An exposed strand edge poses two chemical problems at once. A binder has to satisfy its backbone hydrogen bonds, and it also has to accommodate the mixture of charged and oily side chains around them. The target here, the 24 kDa subunit of respiratory-chain NADH dehydrogenase from the Terrabacteria group, offered such an edge, flanked by a helix and a loop. All structures and binding outcomes were computer predictions from a model's assessment of the interface, not measurements.

The target sequence was: MVTITVCIGSGCHVRGARKIIEKIKQYIVDYDLDCNITLKGCFCQNLCNEGVIVKFNDLLVSGVTTENIISYVKKYVVNR

The starting design, a 93-residue minibinder, was: SPHYTKKEKRIAKKAEKILKKVLKKNGFELKNVEVEIDGDDATIDIEFTRKNDNLGLDLPAKGISTEKSIINFIRSLIKSGKMAIRLDLFKPN

Backbone model:
């Protein structure tokens, strides 16, 4: 069981965070991973400078985009 | 480790009753609420499901550490519509 937390910050990356959440959700459905993954949002303040931040349990990854999120999911969830 | 105080557990139970209604109204089933107080700050961790999805929200409450203030913070998010906006992130397009 892995908890993936997408940090949304003060709102400056809300649209990007929503797209990343949707892409993670689609990947979970496509590969039948819903019993292995808990998807969370976090409304953390003071993170606007770092783009979209995603946590895999306690591991914090910055600069997440729709183009690189699935590679991180594969690395930290699937290929652990 | 989840060594929550009696205060934190009491606040979590009260928050659970309040949040259950707004989650259900937005198409979610509330599963758990945890409250952690660290110095003068609190974090509310909400776990819920939609169909078979395992979902959650972390709500940091900076400068808020009493039961009254934590409950008022949650009620304010609901009254202002901000809770619904947050939950919308997990709804289908």
């Amino acid at each position: 069981m892995v908890t993936i937390t997408v940090c949304i910050g003060s709102g400056c990356h809300v649209r990007g965070a929503r797209k990343i959440i949707e892409k993670i959700k689609q990947y979970i459905v496509d590969y039948d991973l819903d019993c292995n993954i808990t998807l969370k949002g976090c409304f953390c303040q003071n993170l606007c400078n770092e783009g979209v931040i995603v946590k895999f349990n306690d591991l914090l990854v910055s600069g997440v985009t729709t183009e690189n999120i699935i590679s991180y999911v594969k690395k930290y969830v699937v290929n652990r | 480790s989840p060594h929550y105080t009696k205060k934190e557990k009491r606040i979590a139970k009260k928050a659970e009753k309040i949040l259950k209604k707004v989650l259900k109204k937005n198409g979610f089933e509330l599963k758990n609420v945890e409250v952690e107080i660290d110095g003068d700050d609190a974090t509310i961790d909400i776990e819920f499901t939609r169909k078979n999805d395992n979902l959650g929200l972390d709500l940091p409450a900076k400068g808020i550490s009493t039961e009254k203030s934590i409950i008022n913070f949650i009620r304010s998010l609901i009254k202002s519509g901000k809770m619904a906006i947050r939950l919308d992130l997990f709804k289908p397009n």

The binder's third strand paired with the target's edge, with Asn54, Gly56 and Asp58 making backbone hydrogen bonds to target Leu39 and Gly41. Binder Asp45 and Asp58 formed salt bridges with target Lys40, while the binder's third helix reached target Arg18, Lys25 and Phe43, among others. Throughout, residues numbered 44 or lower are the target's, and those numbered 45 or higher are the binder's.

The first step combined Asn52Tyr, Gly56Gln and Leu57Asp, and predicted affinity decreased. The model could not place the variant reliably, leaving only the old contacts to reason from. Gly56 had paired with target Leu39 and Gly41, and Leu57 had rested against Gly41 and Phe43. Glutamine may have crowded the paired strands, and aspartate probably made a poor neighbour for an aromatic ring. The starting design was retained.

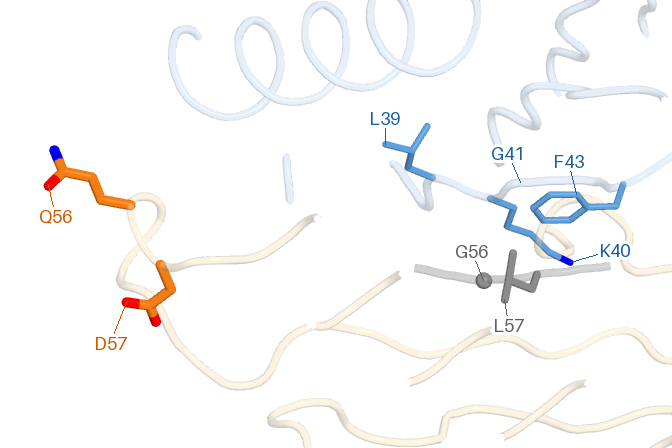
Gly56Gln and Leu57Asp are laid onto the earlier pose, with old side chains in gray, new ones in orange, and target Leu39, Lys40, Gly41 and Phe43 in blue. In every panel, a dashed line is a polar contact in that particular model; some don't hold up in repeat predictions, and the text doesn't count them.

Next came Asp53Leu alone, and the modelled interaction got much stronger. Aspartate at this strand position had found no lasting partner, whereas leucine lay against Lys25 and Ile28 on the target helix. Binder Lys91 also gained a backbone hydrogen bond to Lys25. Lysine has a long hydrocarbon stem beneath its charged tip, so together with isoleucine it plausibly offered leucine a nonpolar patch to cover. This became the best design so far.

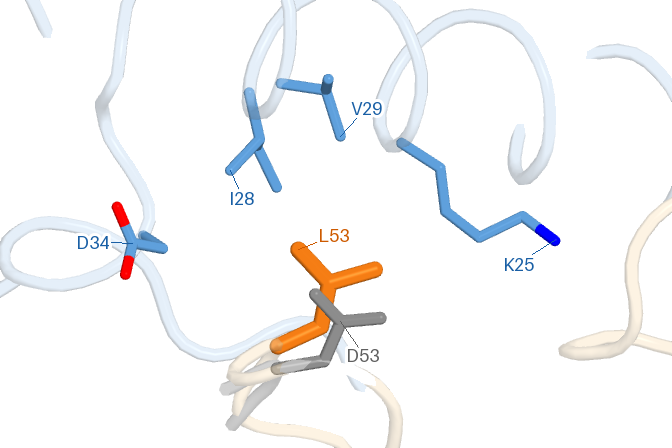
Asp53Leu is shown with target Lys25, Ile28, Val29 and Asp34.

On that background, Asn52His, Leu53Lys and Phe90Met came out far behind in the prediction. No dependable binding arrangement emerged. Lysine replaced the leucine beside target Lys25, where two positive charges might repel. Methionine also removed the ring that binder Phe90 had set against target Ile21, Leu39 and Lys40, so the loss could not be assigned to one change.

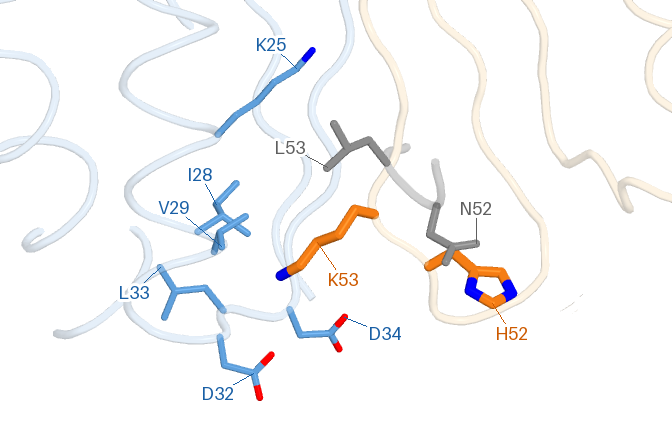
Leu53Lys and Asn52His are shown near target Lys25, Ile28, Val29 and Asp34.

Asp58Phe with Pro60Gln was predicted to destabilize the complex severely, and the binder's position became uncertain. Asp58 had made a salt bridge to target Lys40 and backbone bonds to Gly41 and Phe43, while Pro60 had nestled against Phe43 and Cys44. A bulky ring and a flexible polar chain may have been a poor match for this closely paired end of the strand.

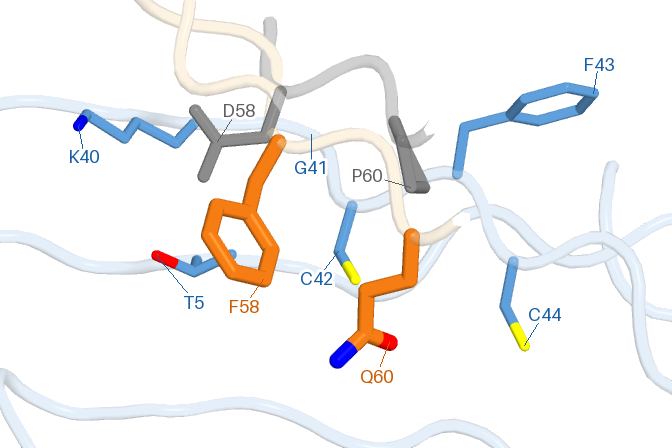
Asp58Phe and Pro60Gln appear beside target Thr5 and the stretch from Lys40 to Cys44.

With Asn52Gly and Ile85Glu, predicted affinity increased. The contacts did not explain why: loop position 52 only grazed target Asp34 before and after, and helix position 85 had no persistent partner in either form. Glycine might have eased the turn into the binding strand, but neither change was tested alone. Both were carried forward alongside Leu53.

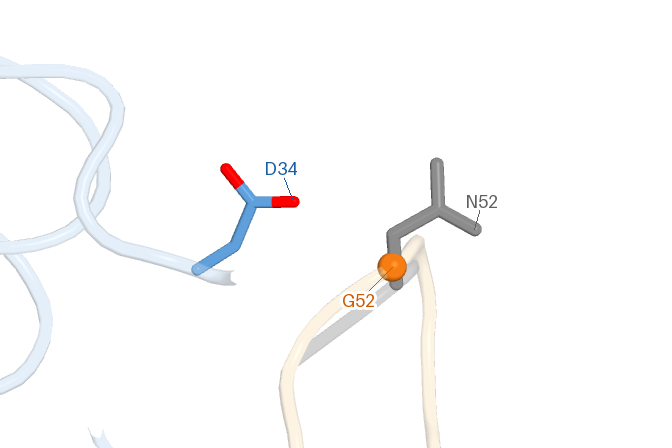
Asn52Gly is shown with target Asp34.

The following step introduced Asn54Trp, Asp58Trp and Arg86Tyr, and the modelled interaction got weaker. Strand pairing survived, and tyrosine met target Phe43 as arginine had. However, Trp54 gave up asparagine's hydrogen bond to the backbone of target Asp34, and Trp58 gave up the salt bridge to Lys40. Binder Glu47 picked up contact with Lys40, while Leu57 lost contact with Gly41. The large rings apparently offered too little in exchange for the polar bonds they removed.

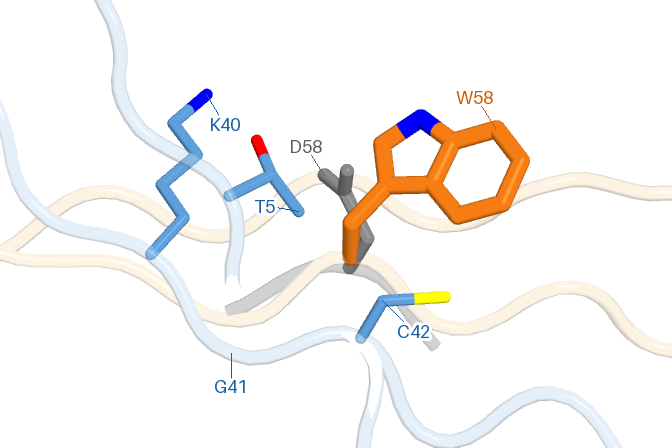
Asp58Trp is shown among target Thr5, Lys40, Gly41 and Cys42.

Pairing Leu53Lys with Leu89Val sharply decreased predicted affinity. The model settled on no convincing placement. Leu53 had covered target Lys25, Ile28 and Val29, and Leu89 had reached from the binder's helix to target Ile8, Arg18 and Phe43. Two packing sites were probably disturbed together, one by a charge and the other by a shorter side chain less suited to a helix.

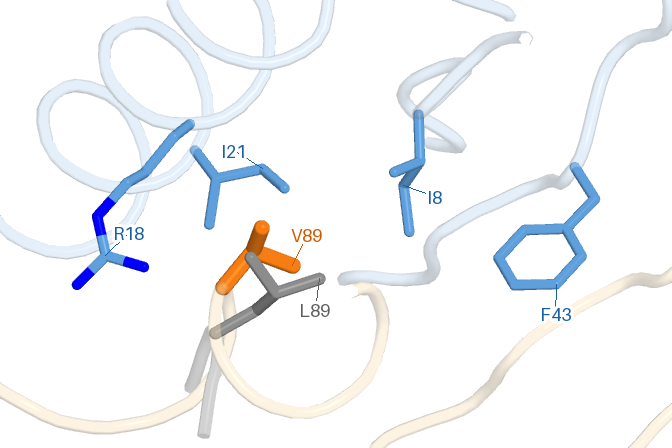
Leu89Val is shown with target Ile8, Arg18, Ile21 and Phe43.

Gly56Phe, Pro60Arg and Phe90Trp together fell far behind in the prediction, with no trustworthy complex to inspect. Each enlarged a residue already touching the target: Gly56 at Leu39 and Gly41, Pro60 at Phe43 and Cys44, and Phe90 at Ile21, Leu39 and Lys40. Because positions 56 and 90 both adjoined Leu39, crowding there was a reasonable suspicion.

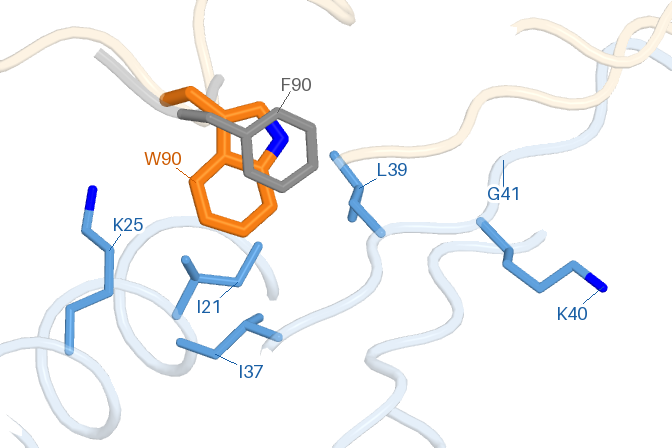
Phe90Trp appears beside target Ile21, Lys25, Leu39 and Lys40.

After Leu53Val and Asn54Ser, the modelled interaction was much weaker. Serine kept the backbone pairing with target Leu39 and the contact with Thr38, and it still hydrogen-bonded to Asp34. Valine, however, reached only Ile28, where leucine had also touched Lys25 and Val29. That shrinking patch was the likelier cause, though the two changes were not separated. It suggested that position 53 needed length as well as hydrophobicity.

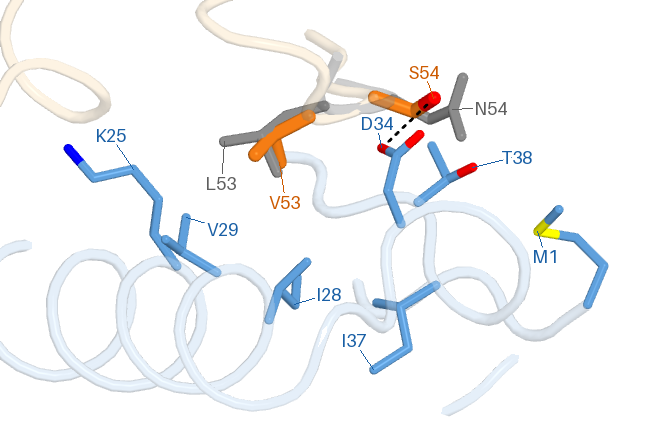
Leu53Val and Asn54Ser are shown with target Lys25, Ile28, Val29, Asp34 and Thr38.

A step combining Leu57Val, Leu59Lys and Leu89Glu was predicted to destabilize the complex greatly. The new contacts could not be read with confidence. All three leucines had bordered target Phe43, although Leu59 only brushed it, so the changes would have left that ring in less oily surroundings. Glutamate might seem a natural partner for target Arg18, but position 89 also faced Ile8 and Phe43, where burying a charge would probably be costly.

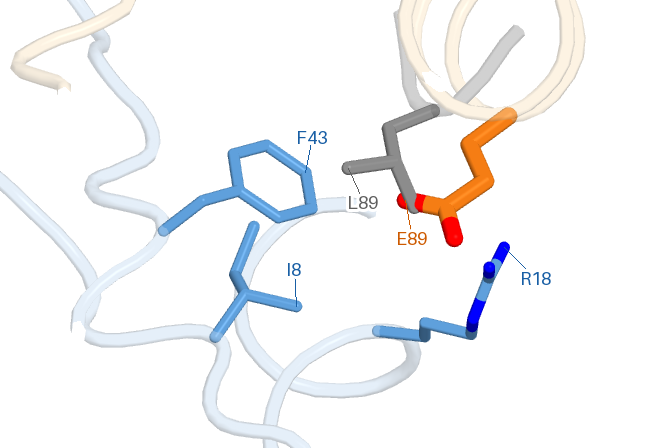
Leu89Glu is laid onto the earlier pose beside target Ile8, Arg18 and Phe43.

The single change Leu55Trp brought a large decrease in predicted affinity. Leucine had only skimmed target Thr38 and Leu39, whereas tryptophan pressed against Lys25 and Leu39, and binder Leu53 gained contact with Asp34. Meanwhile, on the binder's helix, Leu89 lost target Ile8 and Phe90 lost Ile21. The ring may have wedged that helix away, showing how added contact at one position can cost packing elsewhere.

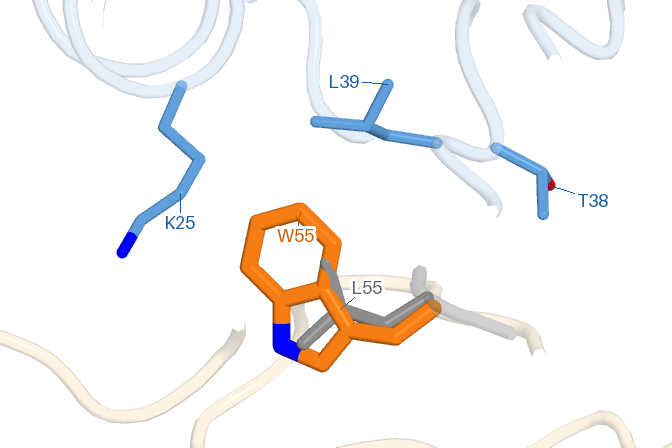
Leu55Trp is shown with target Lys25, Thr38 and Leu39.

Asp58Ile, Arg86Leu and Leu89Ile came out ahead in the prediction. Ile58 kept the backbone bonds to target Gly41 and Phe43 and the contact with Cys42, and it traded the Lys40 salt bridge for packing against that lysine. Leu86 stayed on Phe43, while Ile89 retained Ile8 and Arg18 and exchanged Phe43 for Ile21. Elsewhere, binder Glu47 met Lys40, and Lys82 reached Phe43 as Leu57 left it.

With Asp45 still available to balance the charge of Lys40, a compact nonpolar residue at position 58 may have suited the lysine's stem. The gain belonged to the three changes as a group, and all entered the best design so far.

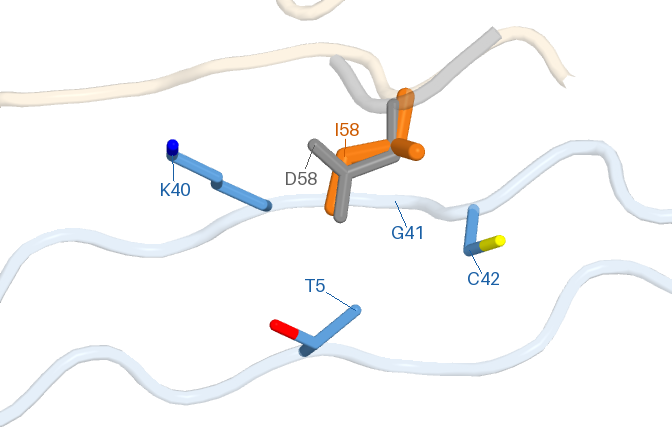
Asp58Ile is shown among target Thr5, Lys40, Gly41 and Cys42.

From there, Asp45Gln, Gly52Tyr and Phe90His weakened the modelled interaction. Gln45 made a neutral hydrogen bond to target Lys40 in place of a salt bridge. His90 kept the backbone bond to Lys25 but leaned on Leu39 instead of Ile21, and Tyr52, like glycine, hardly reached Asp34. Binder Ile89 gained Phe43, whereas Lys82 lost it and Pro60 lost Cys42. Poorer charge pairing and reduced nonpolar cover were both plausible causes.

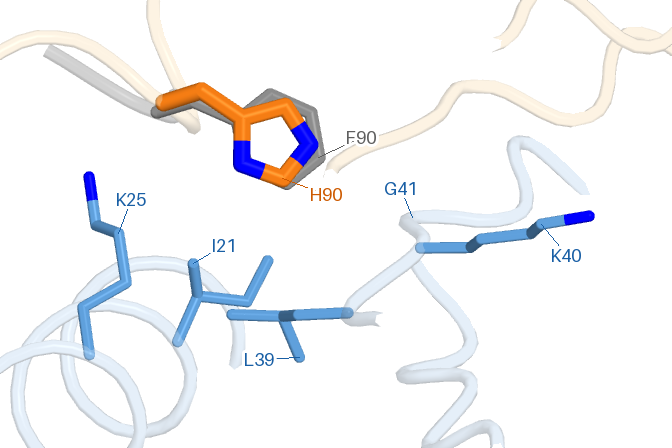
Phe90His appears with target Ile21, Lys25, Leu39, Lys40 and Gly41.

Predicted affinity decreased when Pro60Glu was made alone. Proline had touched target Cys42, Phe43 and Cys44. Glutamate kept both cysteine contacts and added a backbone hydrogen bond to Phe43, but no longer packed against that residue. The extra bond apparently did not make up for the fit or rigidity of the proline ring.

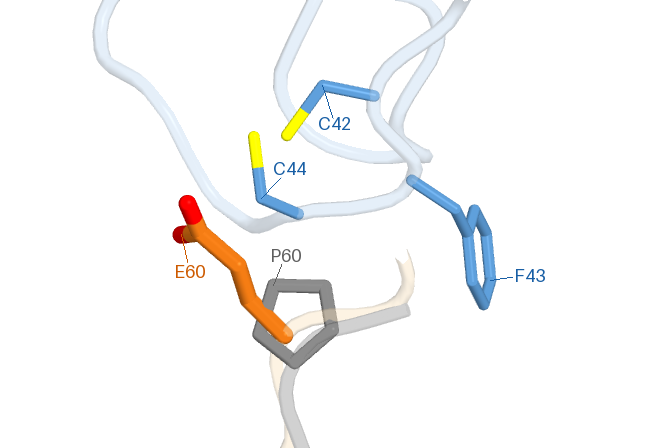
Pro60Glu is shown beside target Cys42, Phe43 and Cys44.

Ile58His, Pro60Trp and Asp88Gln were together predicted to destabilize the complex substantially. His58 lost isoleucine's packing and backbone bonds, keeping only a glancing contact with target Gly41, and Trp60 found no stable partner. Gln88 retained the backbone bond to target Arg18 without the salt bridge, and binder Glu47 lost its contact with Lys40. This end of the strand seemed to have peeled away, while the helix lost a charge pair.

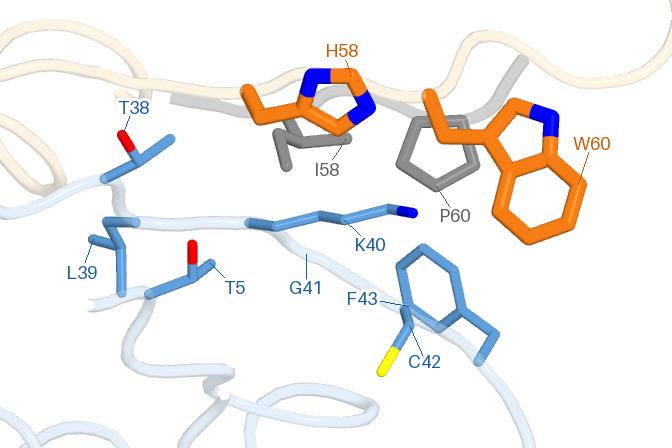
Ile58His and Pro60Trp are shown with target Thr5 and the stretch from Thr38 to Phe43.

The variant carrying Gly56Tyr, Pro60Ala and Lys82Glu came out far behind in the prediction and could not be positioned reliably. Pro60 and Lys82 had both touched target Phe43, and Gly56 had sat in the middle of the strand pairing. Every variant that replaced Gly56 had lost a dependable placement, which suggested little room for a side chain there, although each also carried other changes.

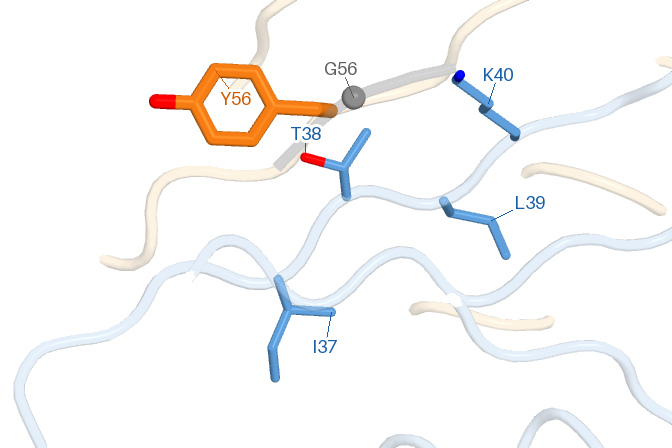
Gly56Tyr appears beside target Ile37, Thr38, Leu39 and Lys40.

With Leu59Asn alone, the modelled interaction got much weaker. Leucine had made only a faint contact with target Phe43, and asparagine made no consistent contact, a small difference for so large an effect. However, neighbouring Pro60 lost its packing against Cys42 and Cys44. Leu59 may therefore have served mainly to hold this end of the binder's strand in position.

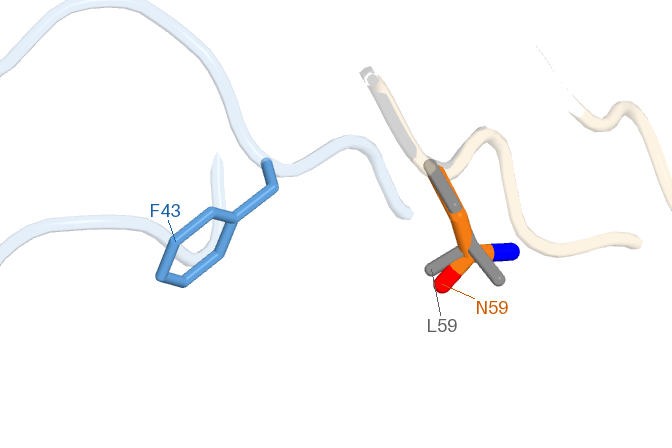
Leu59Asn is shown with target Phe43.

The best design overall carried Asn52Gly, Asp53Leu, Asp58Ile, Ile85Glu, Arg86Leu and Leu89Ile. It came out far ahead of the start in the prediction, and its interface was modelled with confidence.

Its sequence was: SPHYTKKEKRIAKKAEKILKKVLKKNGFELKNVEVEIDGDDATIDIEFTRKGLNLGLILPAKGISTEKSIINFIRSLIKSGKMAELLDIFKPN

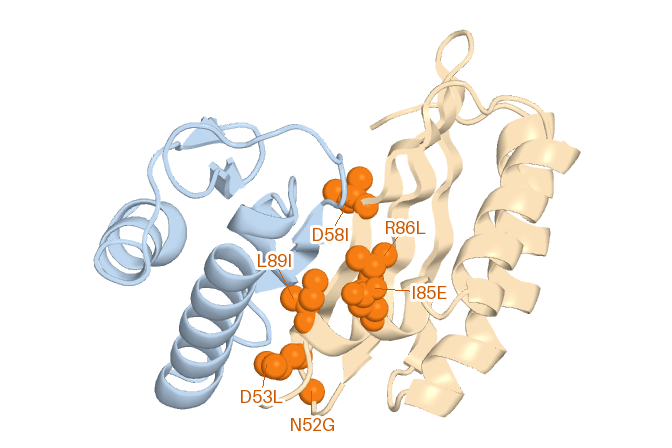
The whole final complex is shown with the target in pale blue, the binder in pale orange, and side chains that differ from the start as orange spheres.

For this target, the predictions favored a binder strand whose backbone paired with target Leu39, Gly41 and Phe43 through positions 54, 56 and 58, best filled by asparagine, glycine and isoleucine. Single changes gave the firmest side-chain evidence: leucine at 53 to reach the target helix, leucine rather than tryptophan at 55, leucine rather than asparagine at 59, and proline at 60 against target Cys42, Phe43 and Cys44. Grouped changes suggested nonpolar residues at helix positions 86, 89 and 90 to cover target Phe43, Ile8 and Ile21. The favored design also met target Lys40 with acidic side chains at 45 and 47, and Arg18 with another at 88.

The predictions disfavored variants that put aromatic bulk into the paired strand, replaced Gly56, placed a charge or a shorter side chain at 53 or 89, or neutralized Asp45 or Asp88. What they favored throughout was intact backbone pairing, flanked by well-fitted nonpolar side chains, with acidic partners for target Arg18 and Lys40.